# Mutational analysis of a nanobody against a glutamine amidotransferase-like protein

The target was a type 1 glutamine amidotransferase-like domain-containing protein from *Vallitalea*, possibly represented here by a single domain. Its site combined a helical face bearing lysines and nonpolar side chains with glycine-rich loops and neighbouring polar, partly acidic loops.

Target sequence: MIYLLGGGLGFKEDLQNEFRSVLKNKNSITFIPTSPQDKIKCEKYKKVNLSWFSDIGINFDKVSMINQEDDVISAQDKIIRSDVIFLMGGDPITQLKFISNKRLDNCLSEYEGIIIGISAGALSICKKCIITKDQDYPENIVLDGIDLTNGINVDVHYTNEHDENLYQIIEEHGIDKIYAIPEDGGIRINNEGIKFIGKDKFYIIKRGLKEQVNIQELK

Starting nanobody: EVQLVESGGGLVQPGGSLRLSCAASGSISDAIYIAWYRQAPGKGRELVAGINMYSRRKYADSVKGRFTISRDNAKNTLYLQMNSLRPEDTAVYYCAFRDWDEEKGKLLIYWGQGTLVTVSS

The two are predicted to dock like this:
Amino acid sequence: MIYLLGGGLGFKEDLQNEFRSVLKNKNSITFIPTSPQDKIKCEKYKKVNLSWFSDIGINFDKVSMINQEDDVISAQDKIIRSDVIFLMGGDPITQLKFISNKRLDNCLSEYEGIIIGISAGALSICKKCIITKDQDYPENIVLDGIDLTNGINVDVHYTNEHDENLYQIIEEHGIDKIYAIPEDGGIRINNEGIKFIGKDKFYIIKRGLKEQVNIQELK
Amino acid sequence: EVQLVESGGGLVQPGGSLRLSCAASGSISDAIYIAWYRQAPGKGRELVAGINMYSRRKYADSVKGRFTISRDNAKNTLYLQMNSLRPEDTAVYYCAFRDWDEEKGKLLIYWGQGTLVTVSS
Repeated sequence: MIYLLGGGLGFKEDLQNEFRSVLKNKNSITFIPTSPQDKIKCEKYKKVNLSWFSDIGINFDKVSMINQEDDVISAQDKIIRSDVIFLMGGDPITQLKFISNKRLDNCLSEYEGIIIGISAGALSICKKCIITKDQDYPENIVLDGIDLTNGINVDVHYTNEHDENLYQIIEEHGIDKIYAIPEDGGIRINNEGIKFIGKDKFYIIKRGLKEQVNIQELK
Repeated sequence: EVQLVESGGGLVQPGGSLRLSCAASGSISDAIYIAWYRQAPGKGRELVAGINMYSRRKYADSVKGRFTISRDNAKNTLYLQMNSLRPEDTAVYYCAFRDWDEEKGKLLIYWGQGTLVTVSS
């Protein structure tokens, strides 16, 4: 079961309800950082992300992070033993490089627990890691992701200001469609398909076309 | 505890430019949220521009296209470049720093003392 989160500084109501339901009996979590060499930042961001779970009544008995110093076997063992894997936000290029260096791509592909990717973490586990240009990236960047999503591609922190760049990326890279995830929203991917989670609007970006997702769902 | 010191305010004519600086004692590169707020006489404090933990920037609609938030991690300094200034931009500008406090085990917000910007003929 995979969750792709658009960003945010905490879980909004619909994500809170989803995680209270699916994480109810989960006791262990492992974090995969984006900046493994900055240990102070990694520990701070881990504590912040853990507080989002604690705020909704979810506390893990075992908390781990994949460290720069972990060898391949130790890093893979942390993944295998965990009920939840959390791919942190930050720089997705650095995160993909770190996952490759620790040889976690096959381990993650075989993992049967719950995977949560937020911002960069969501991009890293899609088929393509799509980075639209902004103040930090002067050009659009498209890299291969780990593809834990069976070919799904997303945009994160989505606003309509991304639209022109997303159309260009689709055209230039032959991408069929991109799921546009707003800041406080997420998508769940499992054997039953895709569920959109959040109050804000979701869009599907295609060649020259933007479709709003109708998320009126019966519970 | 994080200390914040703003500078660069002053008197400027309409259409002019100013650059505000905020020196921080805590690391701005790993802050959860760093921002500029302003408070005009008789009004509440409002967000002007912010950078979040994902390095994503947000701007108030009233300043979009005219103001640019930036940071220099090596100098541990937050900036606000203000162009095409209008009389409505007259306010005290505050640097804000939302960060994890290790002793209290929670997220806290820290404020600078503010720097006055006056846009007048």

All structures and binding effects described here were computed, not measured. Numbering runs sequentially along each chain rather than following an antibody scheme. Every mutant was built on and compared with the template, the best design up to that point.

## 1. S29A/M53L

Grafting S29A/M53L onto the starting design greatly loosened its predicted grip. In CDR2, M53 had lain against target L9, Y45 and W52, whereas leucine reached only Y45. CDR1 position 29 remained marginal, so the loss of methionine's flexible reach was the likelier cause.

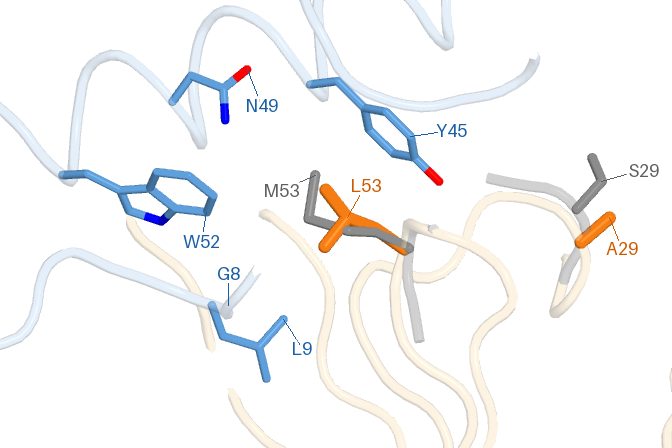
M53L and S29A near target L9, Y45 and W52, with old side chains in gray, new ones in orange and target residues in blue. Here and below, any dashes link polar atoms that lie close in one sampled model; the text goes by what most predictions agree on, which may be fewer bonds.

## 2. N52S/L107P

The N52S/L107P mutant was predicted to be better able to bind, and became the template. N52 in CDR2 had only grazed target E183, and neither serine nor either residue at CDR3 position 107 made lasting contact. Binder Y33 gained contact with target L9, while I32 left target Y45 and M53 left target W52. These shifts did not clearly explain the gain.

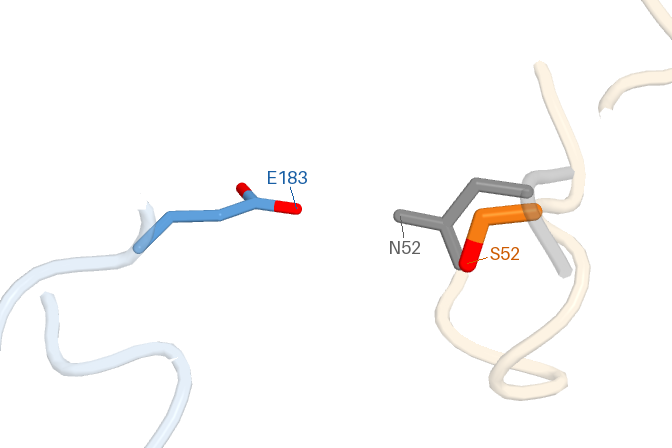
N52S beside target E183.

## 3. S29N/D30L/Y54M

With S29N/D30L/Y54M, the binder was expected to bind far less tightly. No reliable pose emerged, so the new contacts were unknown. In the template, CDR1 D30 formed a salt bridge with target K44. CDR2 Y54 nestled among target G7, G8, G89, I118, S119 and H157, hydrogen bonding to the G8 backbone. Losing either residue could have mattered.

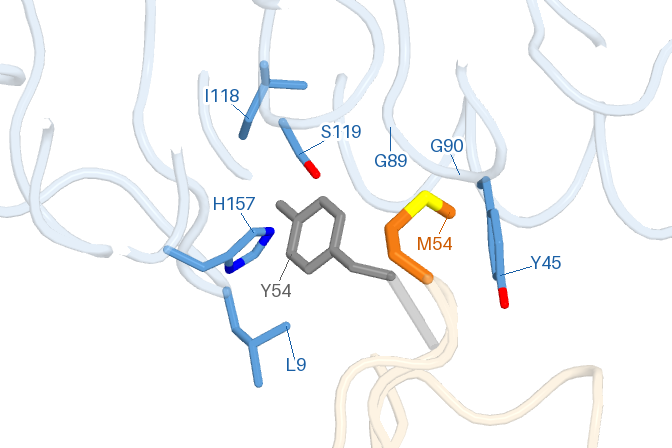
Y54M laid onto the template's pose, near target G89, I118, S119 and H157.

## 4. Y54E/R56L/R98F

The modelling suggested that Y54E/R56L/R98F left affinity much lower, again without a dependable pose. Besides the tyrosine, the mutant gave up CDR2 R56, which had paired with target D134 and rested on H157. CDR3 R98 had merely brushed target L9, making the CDR2 mutations the stronger suspects.

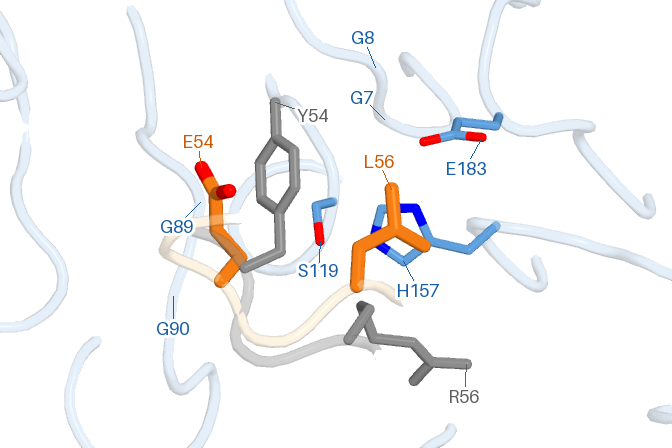
Y54E and R56L with target G7, G8, G89, H157 and E183.

## 5. D30E/S55K/R98V

When D30E/S55K/R98V was made, predicted binding was far worse. E30 kept the salt bridge to target K44 but brought its charge close to target D38, possibly causing repulsion. CDR2 position 55 still only skimmed target D136, V98 made no lasting contact, and binder Y59 lost its hydrogen bond to target Q135.

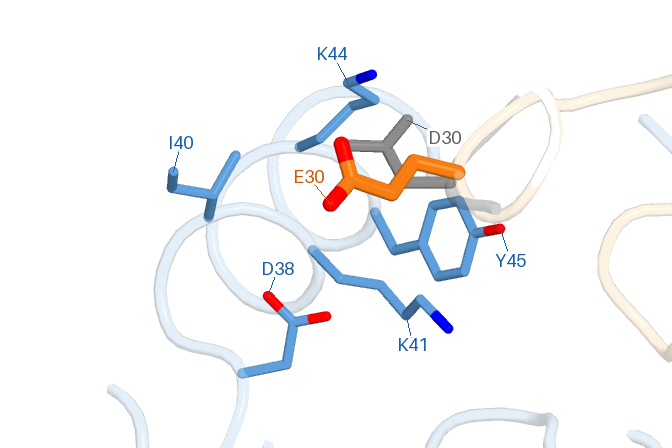
D30E near target D38, K41 and K44.

## 6. S29A/Y33L/R98S

Grafting S29A/Y33L/R98S onto the template improved its predicted grip, and all three mutations were carried forward. In CDR1, leucine preserved the contact Y33 had made with target L9, a natural nonpolar pairing, while A29 and S98 lost their predecessors' faint contacts. Binder D30 switched its salt bridge from target K44 to K41 and gained a backbone hydrogen bond to K44, despite approaching D38. This rearrangement may have helped, but no single mutation could be credited.

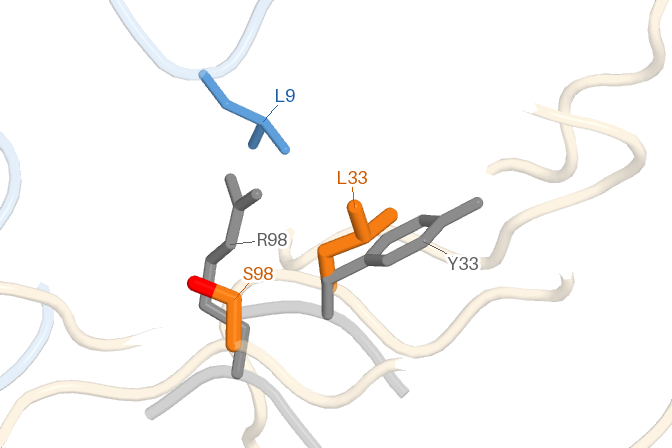
Y33L and R98S with target L9.

## 7. S52Y/Y54N

The S52Y/Y54N mutant was predicted to be much less able to bind. Where serine had scarcely met target L9, Y52 lay against G8, L9 and E183 and hydrogen bonded to E183. However, N54 retained only target G89, and binder I32 and M53 lost target L9. A tyrosine nearby apparently could not replace the one at 54.

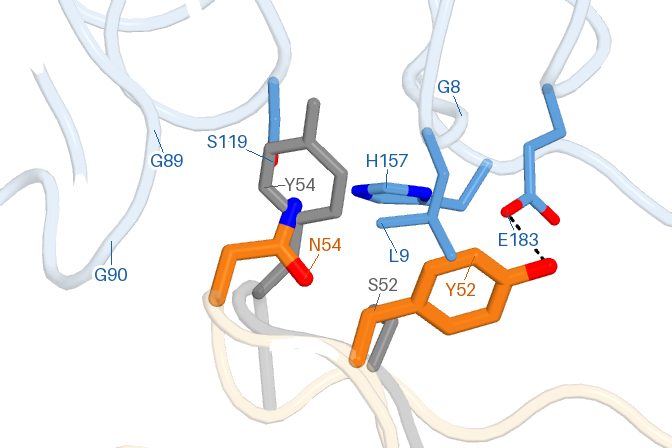
S52Y and Y54N near target G8, L9, G89 and E183.

## 8. D30L/R57Y/E102V

With D30L/R57Y/E102V, the binder was expected to bind far less tightly. The mutations removed the salt bridges from D30 to target K41, CDR2 R57 to target D136, and CDR3 E102 to target K47. L30 and Y57 still touched the target, but neutral contact probably could not substitute for complementary charge.

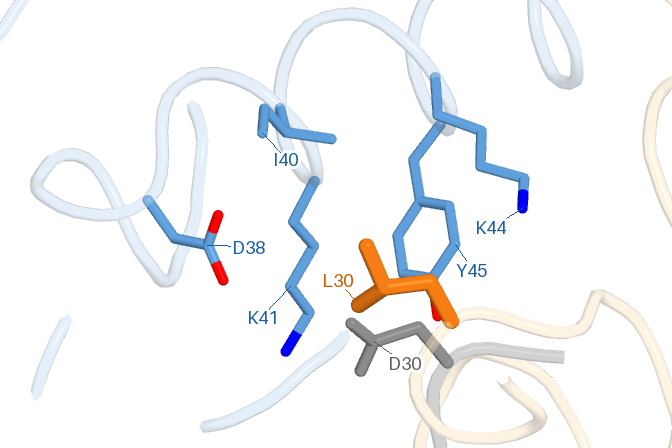
D30L near target D38, K41 and K44.

## 9. A29S/S98V

A29S/S98V appeared to leave predicted affinity lower. S29 again grazed target K41 and Y45, while position 98 stayed out of contact. Binder D30 returned its salt bridge from target K41 to K44 and lost its backbone hydrogen bond to K44. This reversal of the shift in mutant 6 hinted that the placement of CDR1 mattered.

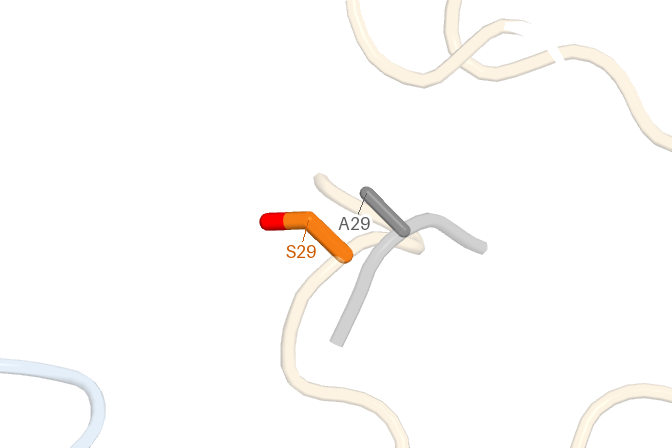
A29S, with no target residue close enough to be drawn.

## 10. S98A/L108K/I109E

When S98A/L108K/I109E was made, the binder was predicted to bind about equally well, and the template was retained. None of these CDR3 positions engaged the target before or after. Binder Y54 exchanged target G7, S119 and the G8 hydrogen bond for contact with Y45 and a hydrogen bond to N49, suggesting some latitude in how the ring sat.

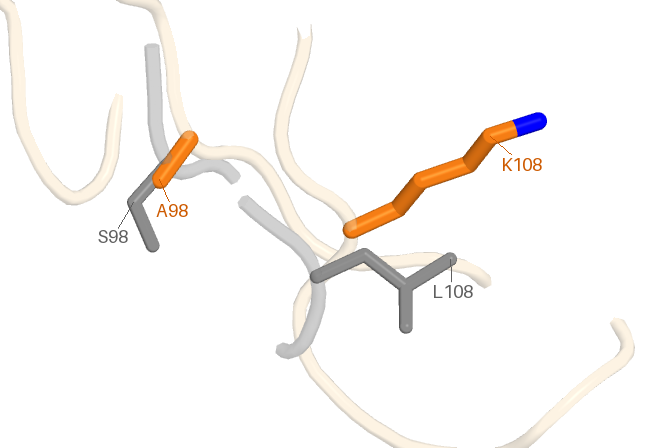
S98A and L108K, with no target residue close enough to be drawn.

## 11. L33G/Y54V/R56Y

Grafting L33G/Y54V/R56Y onto the template greatly loosened its modelled grip. G33 lost target L9, and V54 touched only target G89. Y56 hydrogen bonded to the backbone of target H157 but forfeited arginine's salt bridge to D134. The smaller residues at 33 and 54 probably left the interface underfilled.

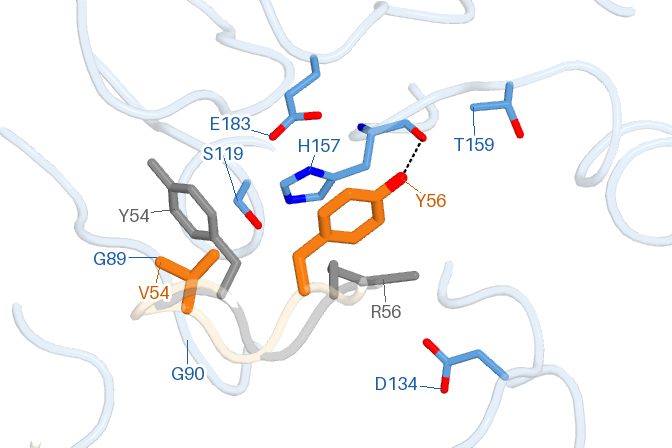
Y54V and R56Y near target G89, D134, H157 and E183.

## 12. Y54E/R56T

The Y54E/R56T mutant was predicted to be far less able to bind. Both new residues hydrogen bonded to target H157, but the tyrosine's packing and the salt bridge to target D134 disappeared. Glycine-rich loops expose backbone that a flat ring can cover, and glutamate was presumably a poor substitute.

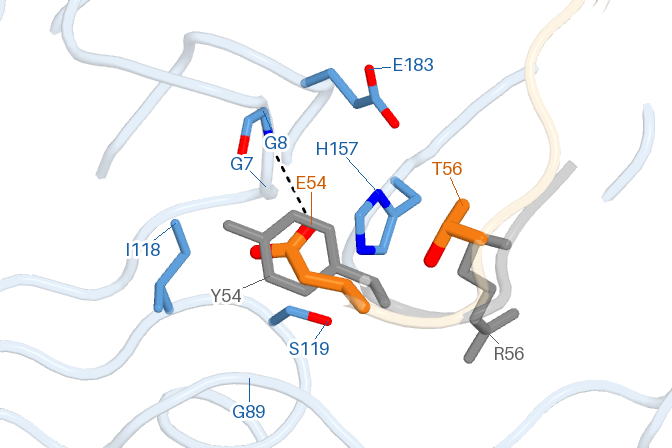
Y54E and R56T near target G8, G89, S119 and H157.

## 13. R56N/K58D

With R56N/K58D, the binder was expected to bind less tightly. N56 hydrogen bonded to target H157 and E183, but the CDR2 salt bridges from R56 to target D134 and from K58 to target E183 were lost, and D58 found no partner. These acidic loops seemed to prefer positive charge.

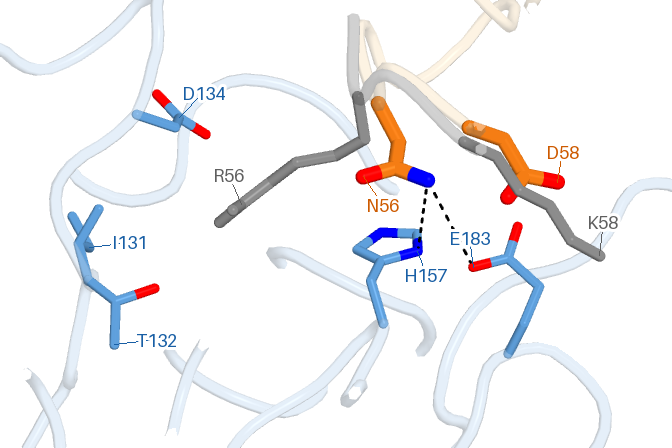
R56N and K58D near target D134, H157 and E183.

## 14. D30E/Y54N

The calculations suggested that D30E/Y54N left affinity much lower. E30 remained near target D38 and lost the salt bridge to K41. N54 kept the hydrogen bond to target G8 but otherwise rested only on S119, implying that this bond was not enough without the ring's broad contact.

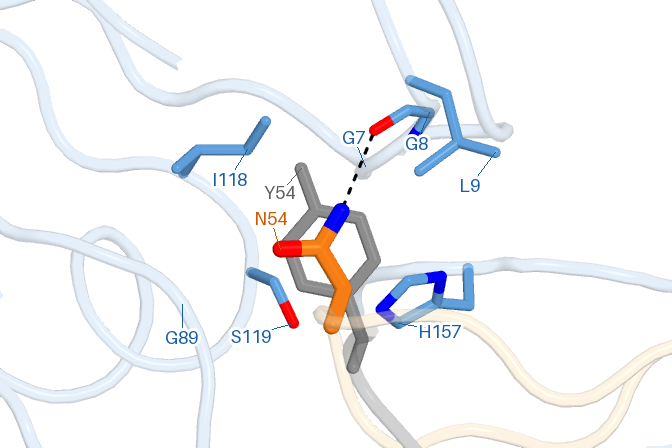
Y54N near target G8, G89, S119 and H157.

## 15. I32M/M53V/S55Y

When I32M/M53V/S55Y was made, predicted binding was far worse. In CDR1, M32 kept target V48 but traded L9 for Y45. V53 held only target Y45, losing L9 and V48, and Y55 lost serine's faint contact with target D136. As in mutant 1, a branched residue at 53 seemed unable to span this nonpolar patch.

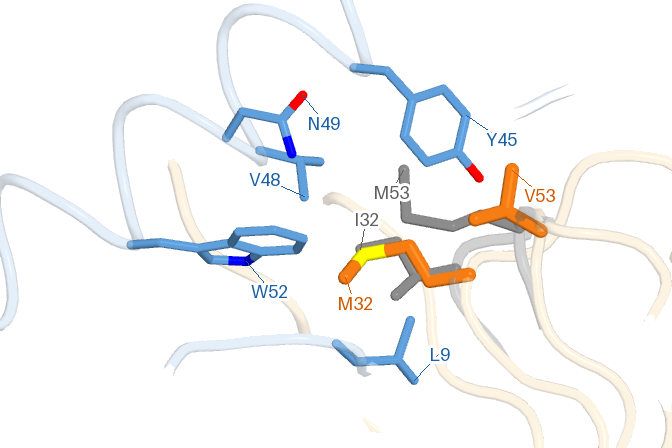
I32M and M53V near target L9, Y45 and V48.

## What the target asks of a binder

The best design was mutant 6, carrying S29A/Y33L/N52S/R98S/L107P. Its interface was modelled with confidence, and it was predicted to bind far better than the starting nanobody.

Final sequence: EVQLVESGGGLVQPGGSLRLSCAASGSIADAILIAWYRQAPGKGRELVAGISMYSRRKYADSVKGRFTISRDNAKNTLYLQMNSLRPEDTAVYYCAFSDWDEEKGKPLIYWGQGTLVTVSS

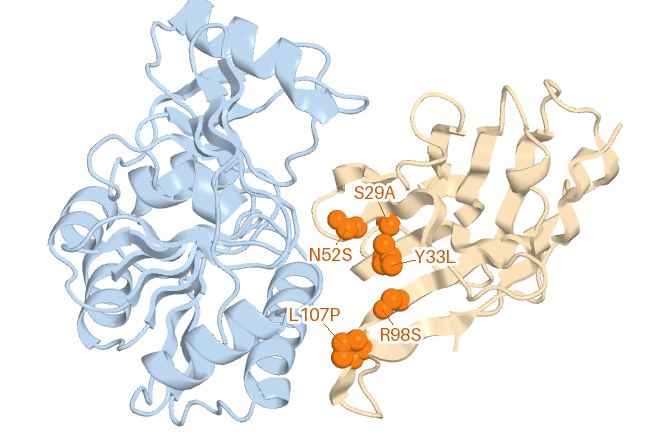
The final complex, with the target in pale blue, the binder in pale orange and the side chains that differ from the start as orange spheres.

The predictions favored a nonpolar centre, with binder I32, L33 and a long, flexible M53 around target L9, and Y54 filling the hollow between the glycine-rich loops and target H157. Every mutant lacking M53 or Y54 fared far worse, although each carried other mutations too. Binder W100, never varied, covered target K44, K47, V48 and S51.

Around this centre, the predictions favored matched charges: acidic binder D30, D99 and E102 facing target K41, K44 and K47, and basic binder R56, R57 and K58 facing target D134, D136 and E183. They also favored small residues at peripheral positions 29, 52 and 98, though only in combination with other changes. They argued against branched residues at 53, nonaromatic residues at 54, glutamate or leucine at 30, and trading salt bridges for neutral contacts.